# Side-chain swaps in a minibinder against a DUF4468 domain-containing protein

The site on this DUF4468 domain-containing protein posed a problem of mixed chemistry. Its strands and loops placed hydrophobic side chains among lysines, glutamates and exposed backbone groups, so a binder had to cover greasy surface without leaving polar atoms unpaired. All structures and binding effects described here were predicted by computation, not measured.

Target sequence: MTRLKTITICFVFLFTLLSGNSFAQDLLQNNKFTYAPLFDNQVVLMKEISLNNADPNKSFQIVKEWGKERYASDPLISNIRYDNTNKEIIVKSKIELLLPENENKVREKVIMTYHLNTFILNGKCVFEVKGITYKLHNTKKSVKAEDTITQSALASGPQQELRINIQRSTFYFLNELADSLETALKSGI

Starting 63-residue minibinder: QNSFGEKNLTEEEKKEYEKLLKELEEKVKKGIKITREELDKVAAYASLYELRKLIEIYKKQNQ

Modelled complex:
Amino acid sequence: MTRLKTITICFVFLFTLLSGNSFAQDLLQNNKFTYAPLFDNQVVLMKEISLNNADPNKSFQIVKEWGKERYASDPLISNIRYDNTNKEIIVKSKIELLLPENENKVREKVIMTYHLNTFILNGKCVFEVKGITYKLHNTKKSVKAEDTITQSALASGPQQELRINIQRSTFYFLNELADSLETALKSGI
Amino acid sequence: QNSFGEKNLTEEEKKEYEKLLKELEEKVKKGIKITREELDKVAAYASLYELRKLIEIYKKQNQ
Repeated sequence: MTRLKTITICFVFLFTLLSGNSFAQDLLQNNKFTYAPLFDNQVVLMKEISLNNADPNKSFQIVKEWGKERYASDPLISNIRYDNTNKEIIVKSKIELLLPENENKVREKVIMTYHLNTFILNGKCVFEVKGITYKLHNTKKSVKAEDTITQSALASGPQQELRINIQRSTFYFLNELADSLETALKSGI
Repeated sequence: QNSFGEKNLTEEEKKEYEKLLKELEEKVKKGIKITREELDKVAAYASLYELRKLIEIYKKQNQ
């Protein structure tokens, strides 16, 4: 095998694991959601929660109870599925976000639909949110997070204040959600 | 704690990670399914971004 082919083969797998939007990779290193990064042109918000030496089976039981408490009671609002083999919960849910006051002293409301996955691995829980859409009050149109809360979406166009406020409420909610899961995992509830 | 970033691996850990990645790469190239145990082993060394990619590969193989 030539030197070039050897180098290429060794780096193809590593570049595949490291490739993606380099800009988005830098944003994922943040401790709190402050940006809406893109993975393969999709907004994906991810956190890693350290479990140290916790038993993965016990940690997964905590995640299931945390998810059941939040998502299992109203199928019109949420759907939750438990994958015991992969130690994963899979959630589709929606929430009414009350936005910060706008210029007119009005707090608008939007319905955010999102997909949450949590994935228990050796020593960690991966918290992943994707598939975010928004439905504004009194409209029939849903818009994607990719077109609403990304850096490029916030930089242009009419209703910039609205999109900034949607991003702020989105991150507030998701940071609180991730914090509640971390609290459950670390308290053993 | 929440961690999105690089792991500070020892030289021994870097070698083990590289070995595990090469083993997984060969399996993926051959269409052989990655096991949950293999995913858990490599997850100890992977950055958050690398872990997301490994999880995606694993889930695609198990659909």

Each variant was built from, and compared with, the best design so far, called the reference.

## F to Y at position 4, L to V at position 54

This pair of swaps was expected to enhance affinity and became the reference. In the binder's N-terminal loop, F4 had rested against target L28 and M46. Y4 kept both and reached P37 and F39 as the pose shifted. Position 54, in helix 3, made no lasting contact either way, so tyrosine was the likelier contributor, although the swaps were not separated.

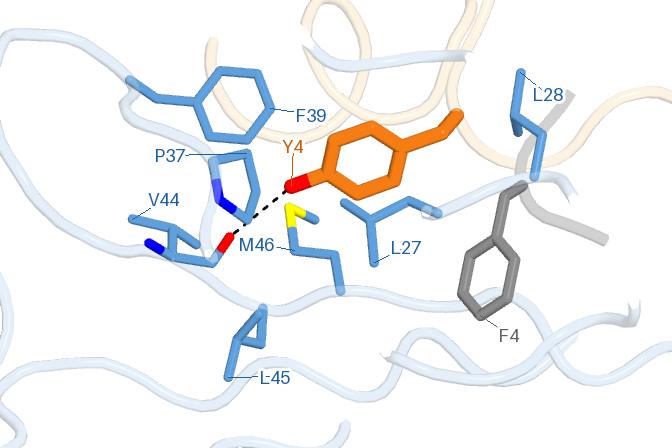
F to Y at position 4 near target L28, P37, F39 and M46, with the old side chain gray, the new one orange and target residues blue. Only one of the repeated predictions is pictured each time, with dashes for its possible hydrogen bonds; some don't hold up in repeat predictions, and the text doesn't count them.

## Y to V at position 17, L to F at position 51

With V17 and F51, the binder was predicted to bind far worse and could not be placed reliably. Binder L51, in helix 3, had leaned on target L121, where a rigid ring may not fit. Y17, in helix 1, had no regular target partner but may have supported the binder's fold. Neither swap was kept.

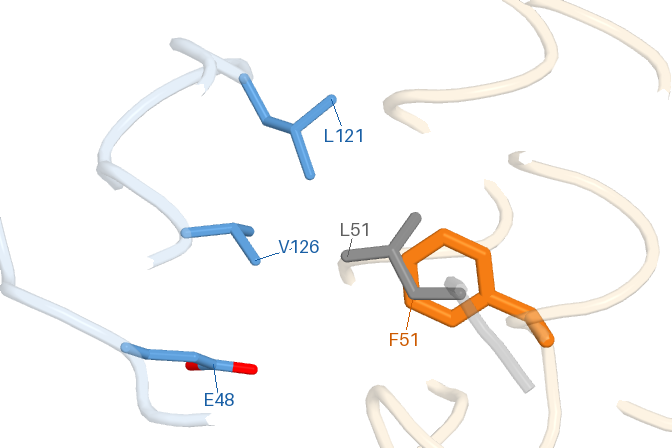
L to F at position 51, with target E48, L121 and V126.

## K to M at position 53

Methionine at this helix 3 position left predicted affinity about the same and was not adopted. The lysine's salt bridge with target D40 gave way to hydrophobic packing against target C10, F13 and L14 in a shifted pose. One kind of interaction apparently compensated for the other.

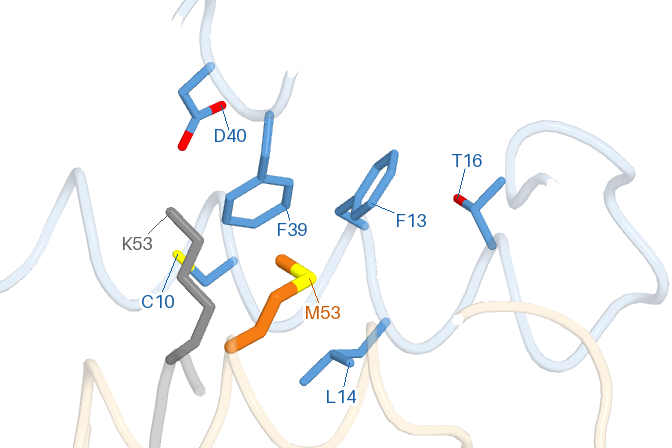
K to M at position 53, with target C10, F13, L14 and D40.

## L to A at position 51

Alanine at position 51 was expected to reduce affinity sharply, so the reference stood. No dependable complex emerged. A methyl group probably could not reach target L121 as leucine had, and this single swap suggested that the larger hydrophobic side chain was an important anchor.

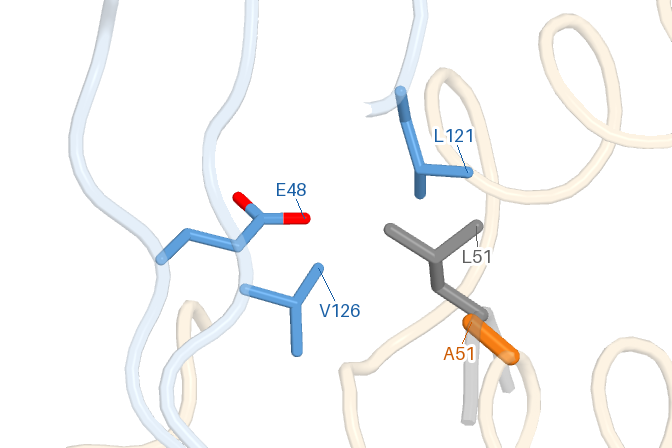
L to A at position 51, beside target E48, L121 and V126.

## S to P at position 3

The proline variant was predicted to bind better and was carried forward. Binder S3 had only grazed target L28, whereas P3 lay against target Y35, P37 and F39 and formed a main-chain hydrogen bond with L27. The pose moved, and binder R52 regained target F39. Proline's nonpolar ring plausibly suited this aromatic patch while stiffening the loop.

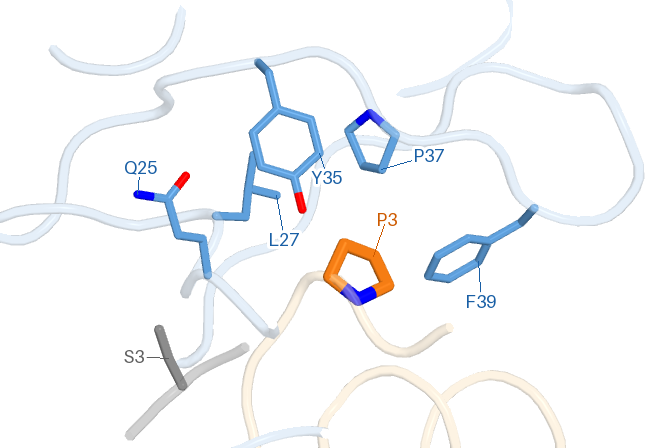
S to P at position 3 near target L27, Y35, P37 and F39, with the old binder laid onto the new pose.

## P to S at position 3, E to F at position 6

Restoring serine while adding F6 was expected to reduce affinity, and both swaps were dropped. Binder S3 merely brushed target N31 and M46, giving up the proline's packing and hydrogen bond. In the altered pose, F6 settled on target L18, where E6 had skimmed L17, but this apparently did not make up the loss.

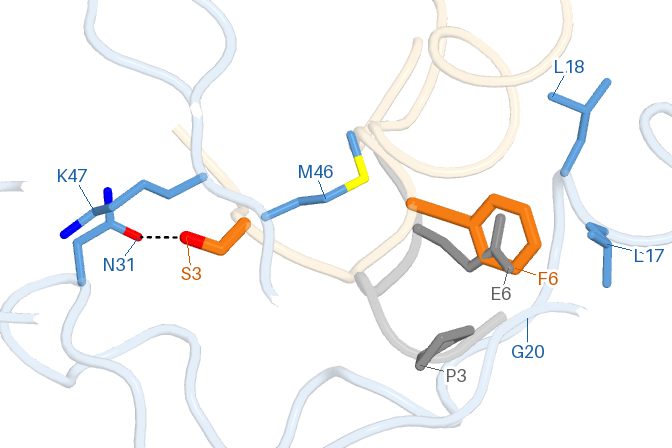
P to S at position 3 and E to F at position 6 near target L17, L18, N31 and M46, with the old binder laid onto the new pose.

## A to S at position 43

Serine at this helix 2 position made little difference to predicted binding, so alanine stayed. Both residues touched target K124 and hydrogen-bonded to it through their own backbone, an interaction that needs no side-chain hydroxyl.

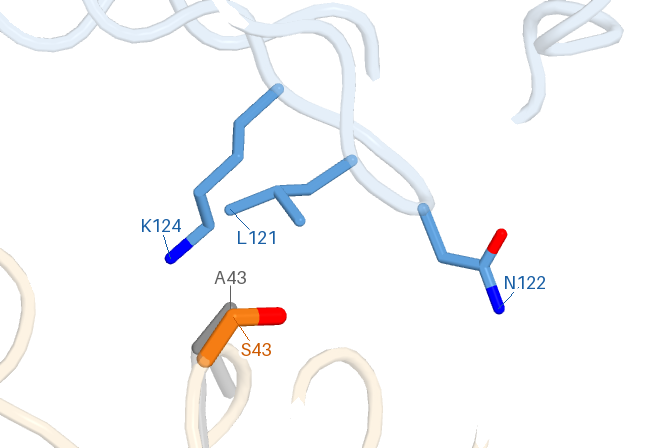
A to S at position 43, with target L121, N122 and K124.

## D to E at position 40

Lengthening this helix 2 acid was expected to enhance affinity, and the swap joined the reference. Binder D40 had contacted target N122 and hydrogen-bonded to its backbone. E40 did both and also reached target L121. The extra methylene probably added hydrophobic contact while preserving the polar one, although binder A43 stopped packing against target K124.

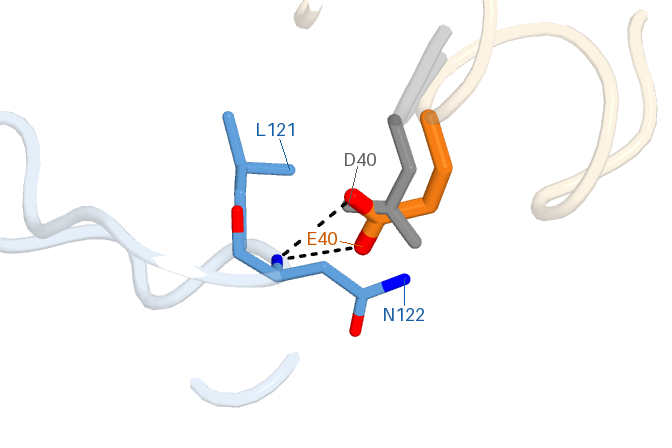
D to E at position 40, with target L121 and N122.

## Y to V at position 4, G to V at position 5, R to F at position 36, L to Y at position 48

Together, these swaps were predicted to bind far worse, gave no credible pose and were discarded. Binder G5 had scarcely met the target, but Y4 had hydrogen-bonded to the target backbone at V44 and M46, and R36 at N86 and I120. Binder L48 had covered target M46, K47, E48 and V126. Lost hydrogen bonds or added bulk could each have been responsible.

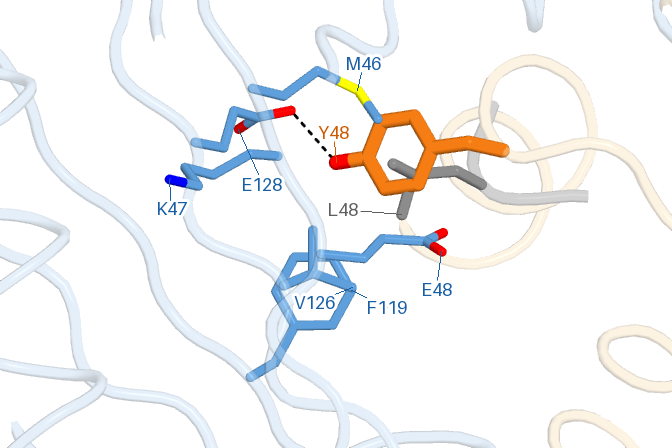
L to Y at position 48, with target M46, K47, E48 and V126.

## L to K at position 21, E to N at position 56

The variant carrying K21 and N56 was predicted to bind better and became the reference. Binder E56, in helix 3, had sat near target E128, so neutral asparagine may have relieved repulsion without making a contact itself. As the pose adjusted, binder R52 gained packing against E128. Position 21, in helix 1, had no stable contact before or after, and its share was unresolved.

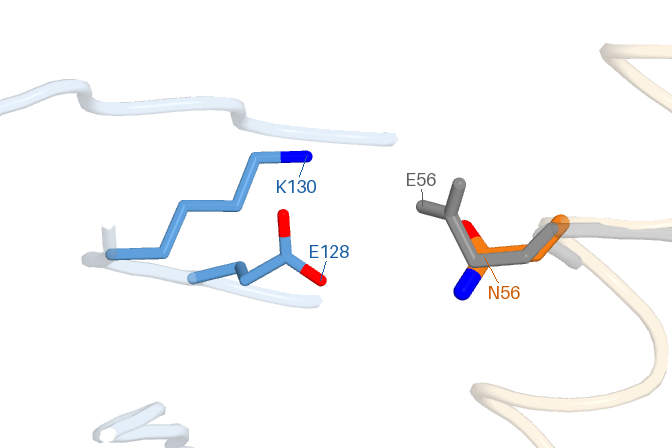
E to N at position 56, with target E128 and K130.

## Y to I at position 4, K to V at position 53

These two branched replacements were expected to reduce affinity and were not retained. Binder I4 touched only target Q29, losing tyrosine's packing with L27, P37 and M46 and its hydrogen bonds to the target backbone. Position 53 moved from target F39 to F11, and binder P3 left target Y35 and P37. The shifted pose seemed to trade established contacts for less useful ones.

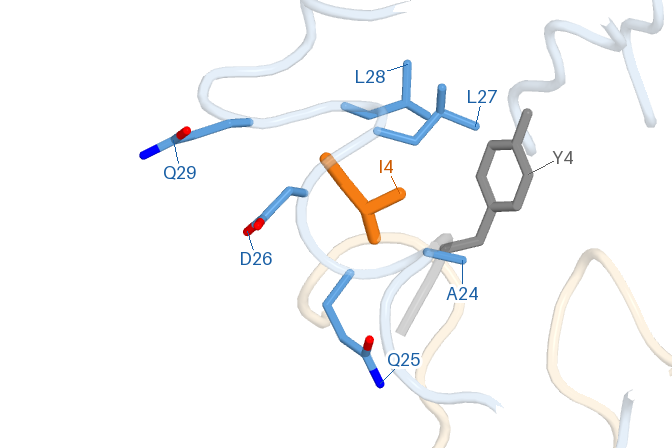
Y to I at position 4 near target L27, L28 and Q29, with the old binder laid onto the new pose.

## G to D at position 5, E to S at position 6, N to D at position 8, A to K at position 44

This combination was expected to enhance affinity, and all four swaps were kept. The three loop positions had no persistent target contact in either form, and binder K44, in helix 2, only grazed target K124. Direct contacts therefore did not explain the gain. The loop may have settled differently, since binder N2 gained a hydrogen bond to the backbone of target L38, while Y4 regained target F39 but lost L27 and its bond to V44.

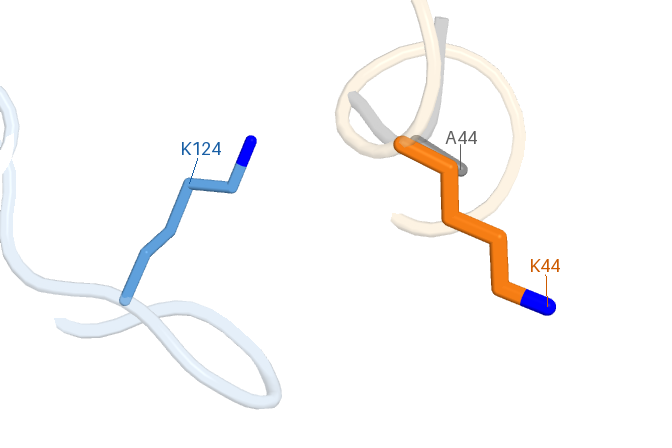
A to K at position 44, with target K124.

## E to T at position 40, R to V at position 52

Shortening both side chains was expected to reduce affinity greatly, leaving the reference unchanged. Binder T40 hardly reached target N122, losing the backbone hydrogen bond and the L121 contact. Binder V52 kept target M46 but lacked arginine's packing with F39 and V44 and its salt bridge with E128. Both positions probably needed reach and a polar tip, though their costs were not separated.

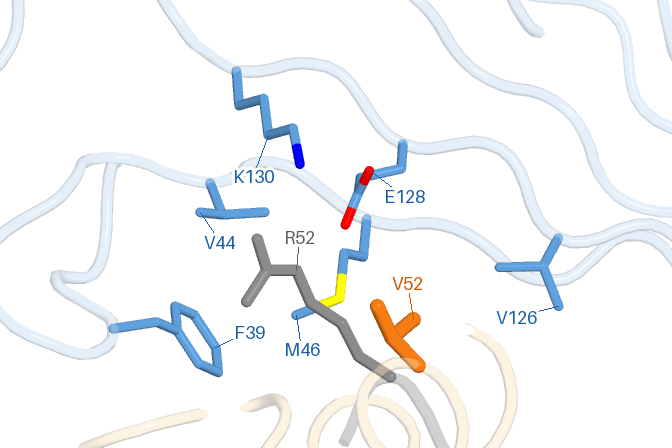
R to V at position 52, with target F39, V44, M46 and E128.

## L to W at position 39

With tryptophan at this helix 2 position, the binder was predicted to bind far worse, and leucine was retained. L39 had spanned target F119 and L121, whereas W39 met only L121. Binder R36 also lost F119, and the N-terminal loop lost contacts with target P37 and L38. The bulky indole seemingly disturbed the fit well beyond its own site.

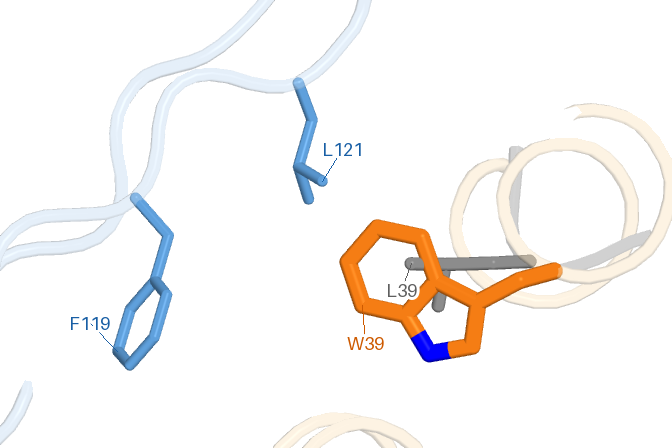
L to W at position 39, with target F119 and L121.

## K to R at position 7, E to L at position 40, L to A at position 51, Y to G at position 58

This variant was predicted to bind far worse, had no trustworthy pose and was set aside. It repeated the damaging alanine at position 51, removed the E40 group that bonded to target N122, and deleted the Y58 ring that lay on target F119. Arginine at position 7 preserved a positive charge that had been near target K124. Several liabilities may have combined.

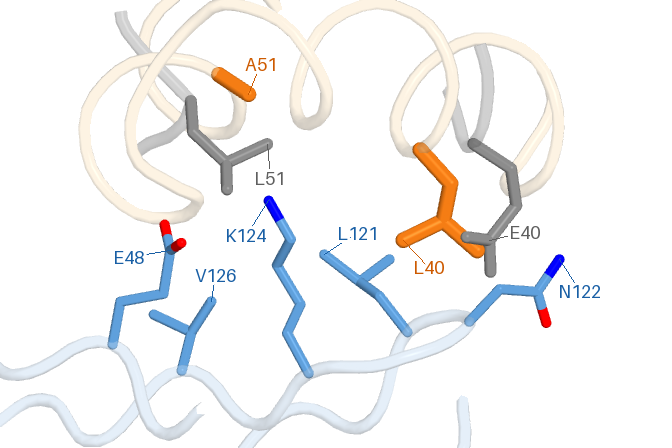
E to L at position 40 and L to A at position 51 near target L121, N122 and V126, with the variant laid onto the earlier design's pose.

## Y to F at position 4, I to P at position 55

Pairing F4 with P55 was expected to reduce affinity severely, and neither was kept. No reliable bound arrangement was found. Phenylalanine lacked the hydroxyl with which Y4 had bonded to the backbone of target M46. Proline, which has no backbone NH, may have distorted helix 3 where I55 had met target F119.

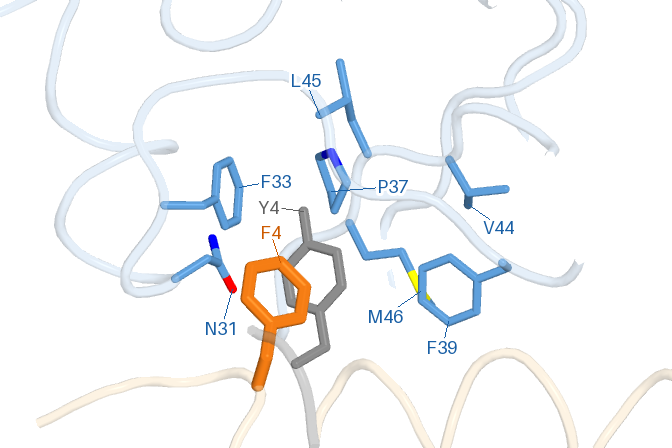
Y to F at position 4 near target P37, F39, L45 and M46, with the variant laid onto the earlier design's pose.

## Y to F at position 4

With phenylalanine as the only swap, the binder was predicted to bind worse, so tyrosine remained. The pose changed, and the ring left target P37, F39, L45 and M46 for Y35. Tyrosine's hydrogen bond had probably held it in place. The milder loss also implied that proline had added to the damage in the preceding variant.

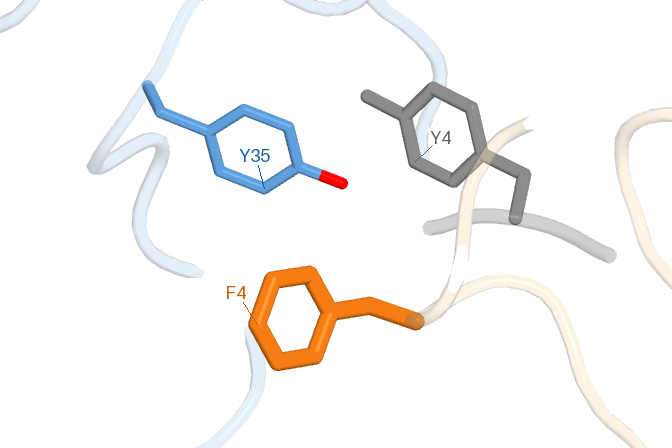
Y to F at position 4 near target Y35, with the old binder laid onto the new pose.

## I to V at position 55

Trimming isoleucine to valine was expected to reduce affinity, and the swap was rejected. Both residues lay against target F119, so the contacts offered no clear explanation. Valine may have filled the space less completely or supported helix 3 less well.

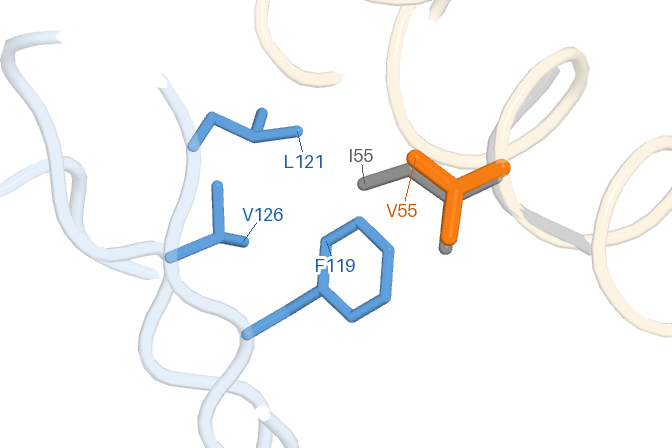
I to V at position 55, with target F119, L121 and V126.

## The final design and what the target favored

The best design carried P3, Y4, D5, S6, D8, K21, E40, K44, V54 and N56. It was predicted to bind far better than the starting design, with a confidently modelled interface.

Final sequence: QNPYDSKDLTEEEKKEYEKLKKELEEKVKKGIKITREELEKVAKYASLYELRKVINIYKKQNQ

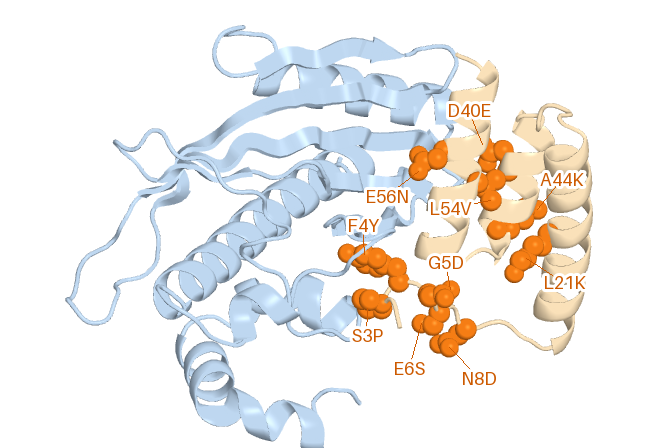
The final complex, with the target pale blue, the binder pale orange and side chains that differ from the start as orange spheres.

The predictions favored closely fitted aliphatic side chains over target F119 and L121: leucine at binder positions 39 and 51, and isoleucine at 55. In the binder's loop, they favored proline at 3 and tyrosine at 4, whose ring covered target P37, F39, L45 and M46 while its hydroxyl bonded to the M46 backbone.

Around these sat long side chains that combined packing with a polar bond. Binder E40 engaged target L121 and N122, R52 paired with target E128, and R36 bonded to the target backbone at N86 and I120. Support for the two arginines, and for a neutral residue at binder position 56, came only from contacts and combined swaps.

The predictions argued against shrinking binder positions 51 or 55, placing tryptophan at 39, or removing the hydroxyl at 4. Less directly, they also disfavored proline within helix 3 and an acid beside target E128.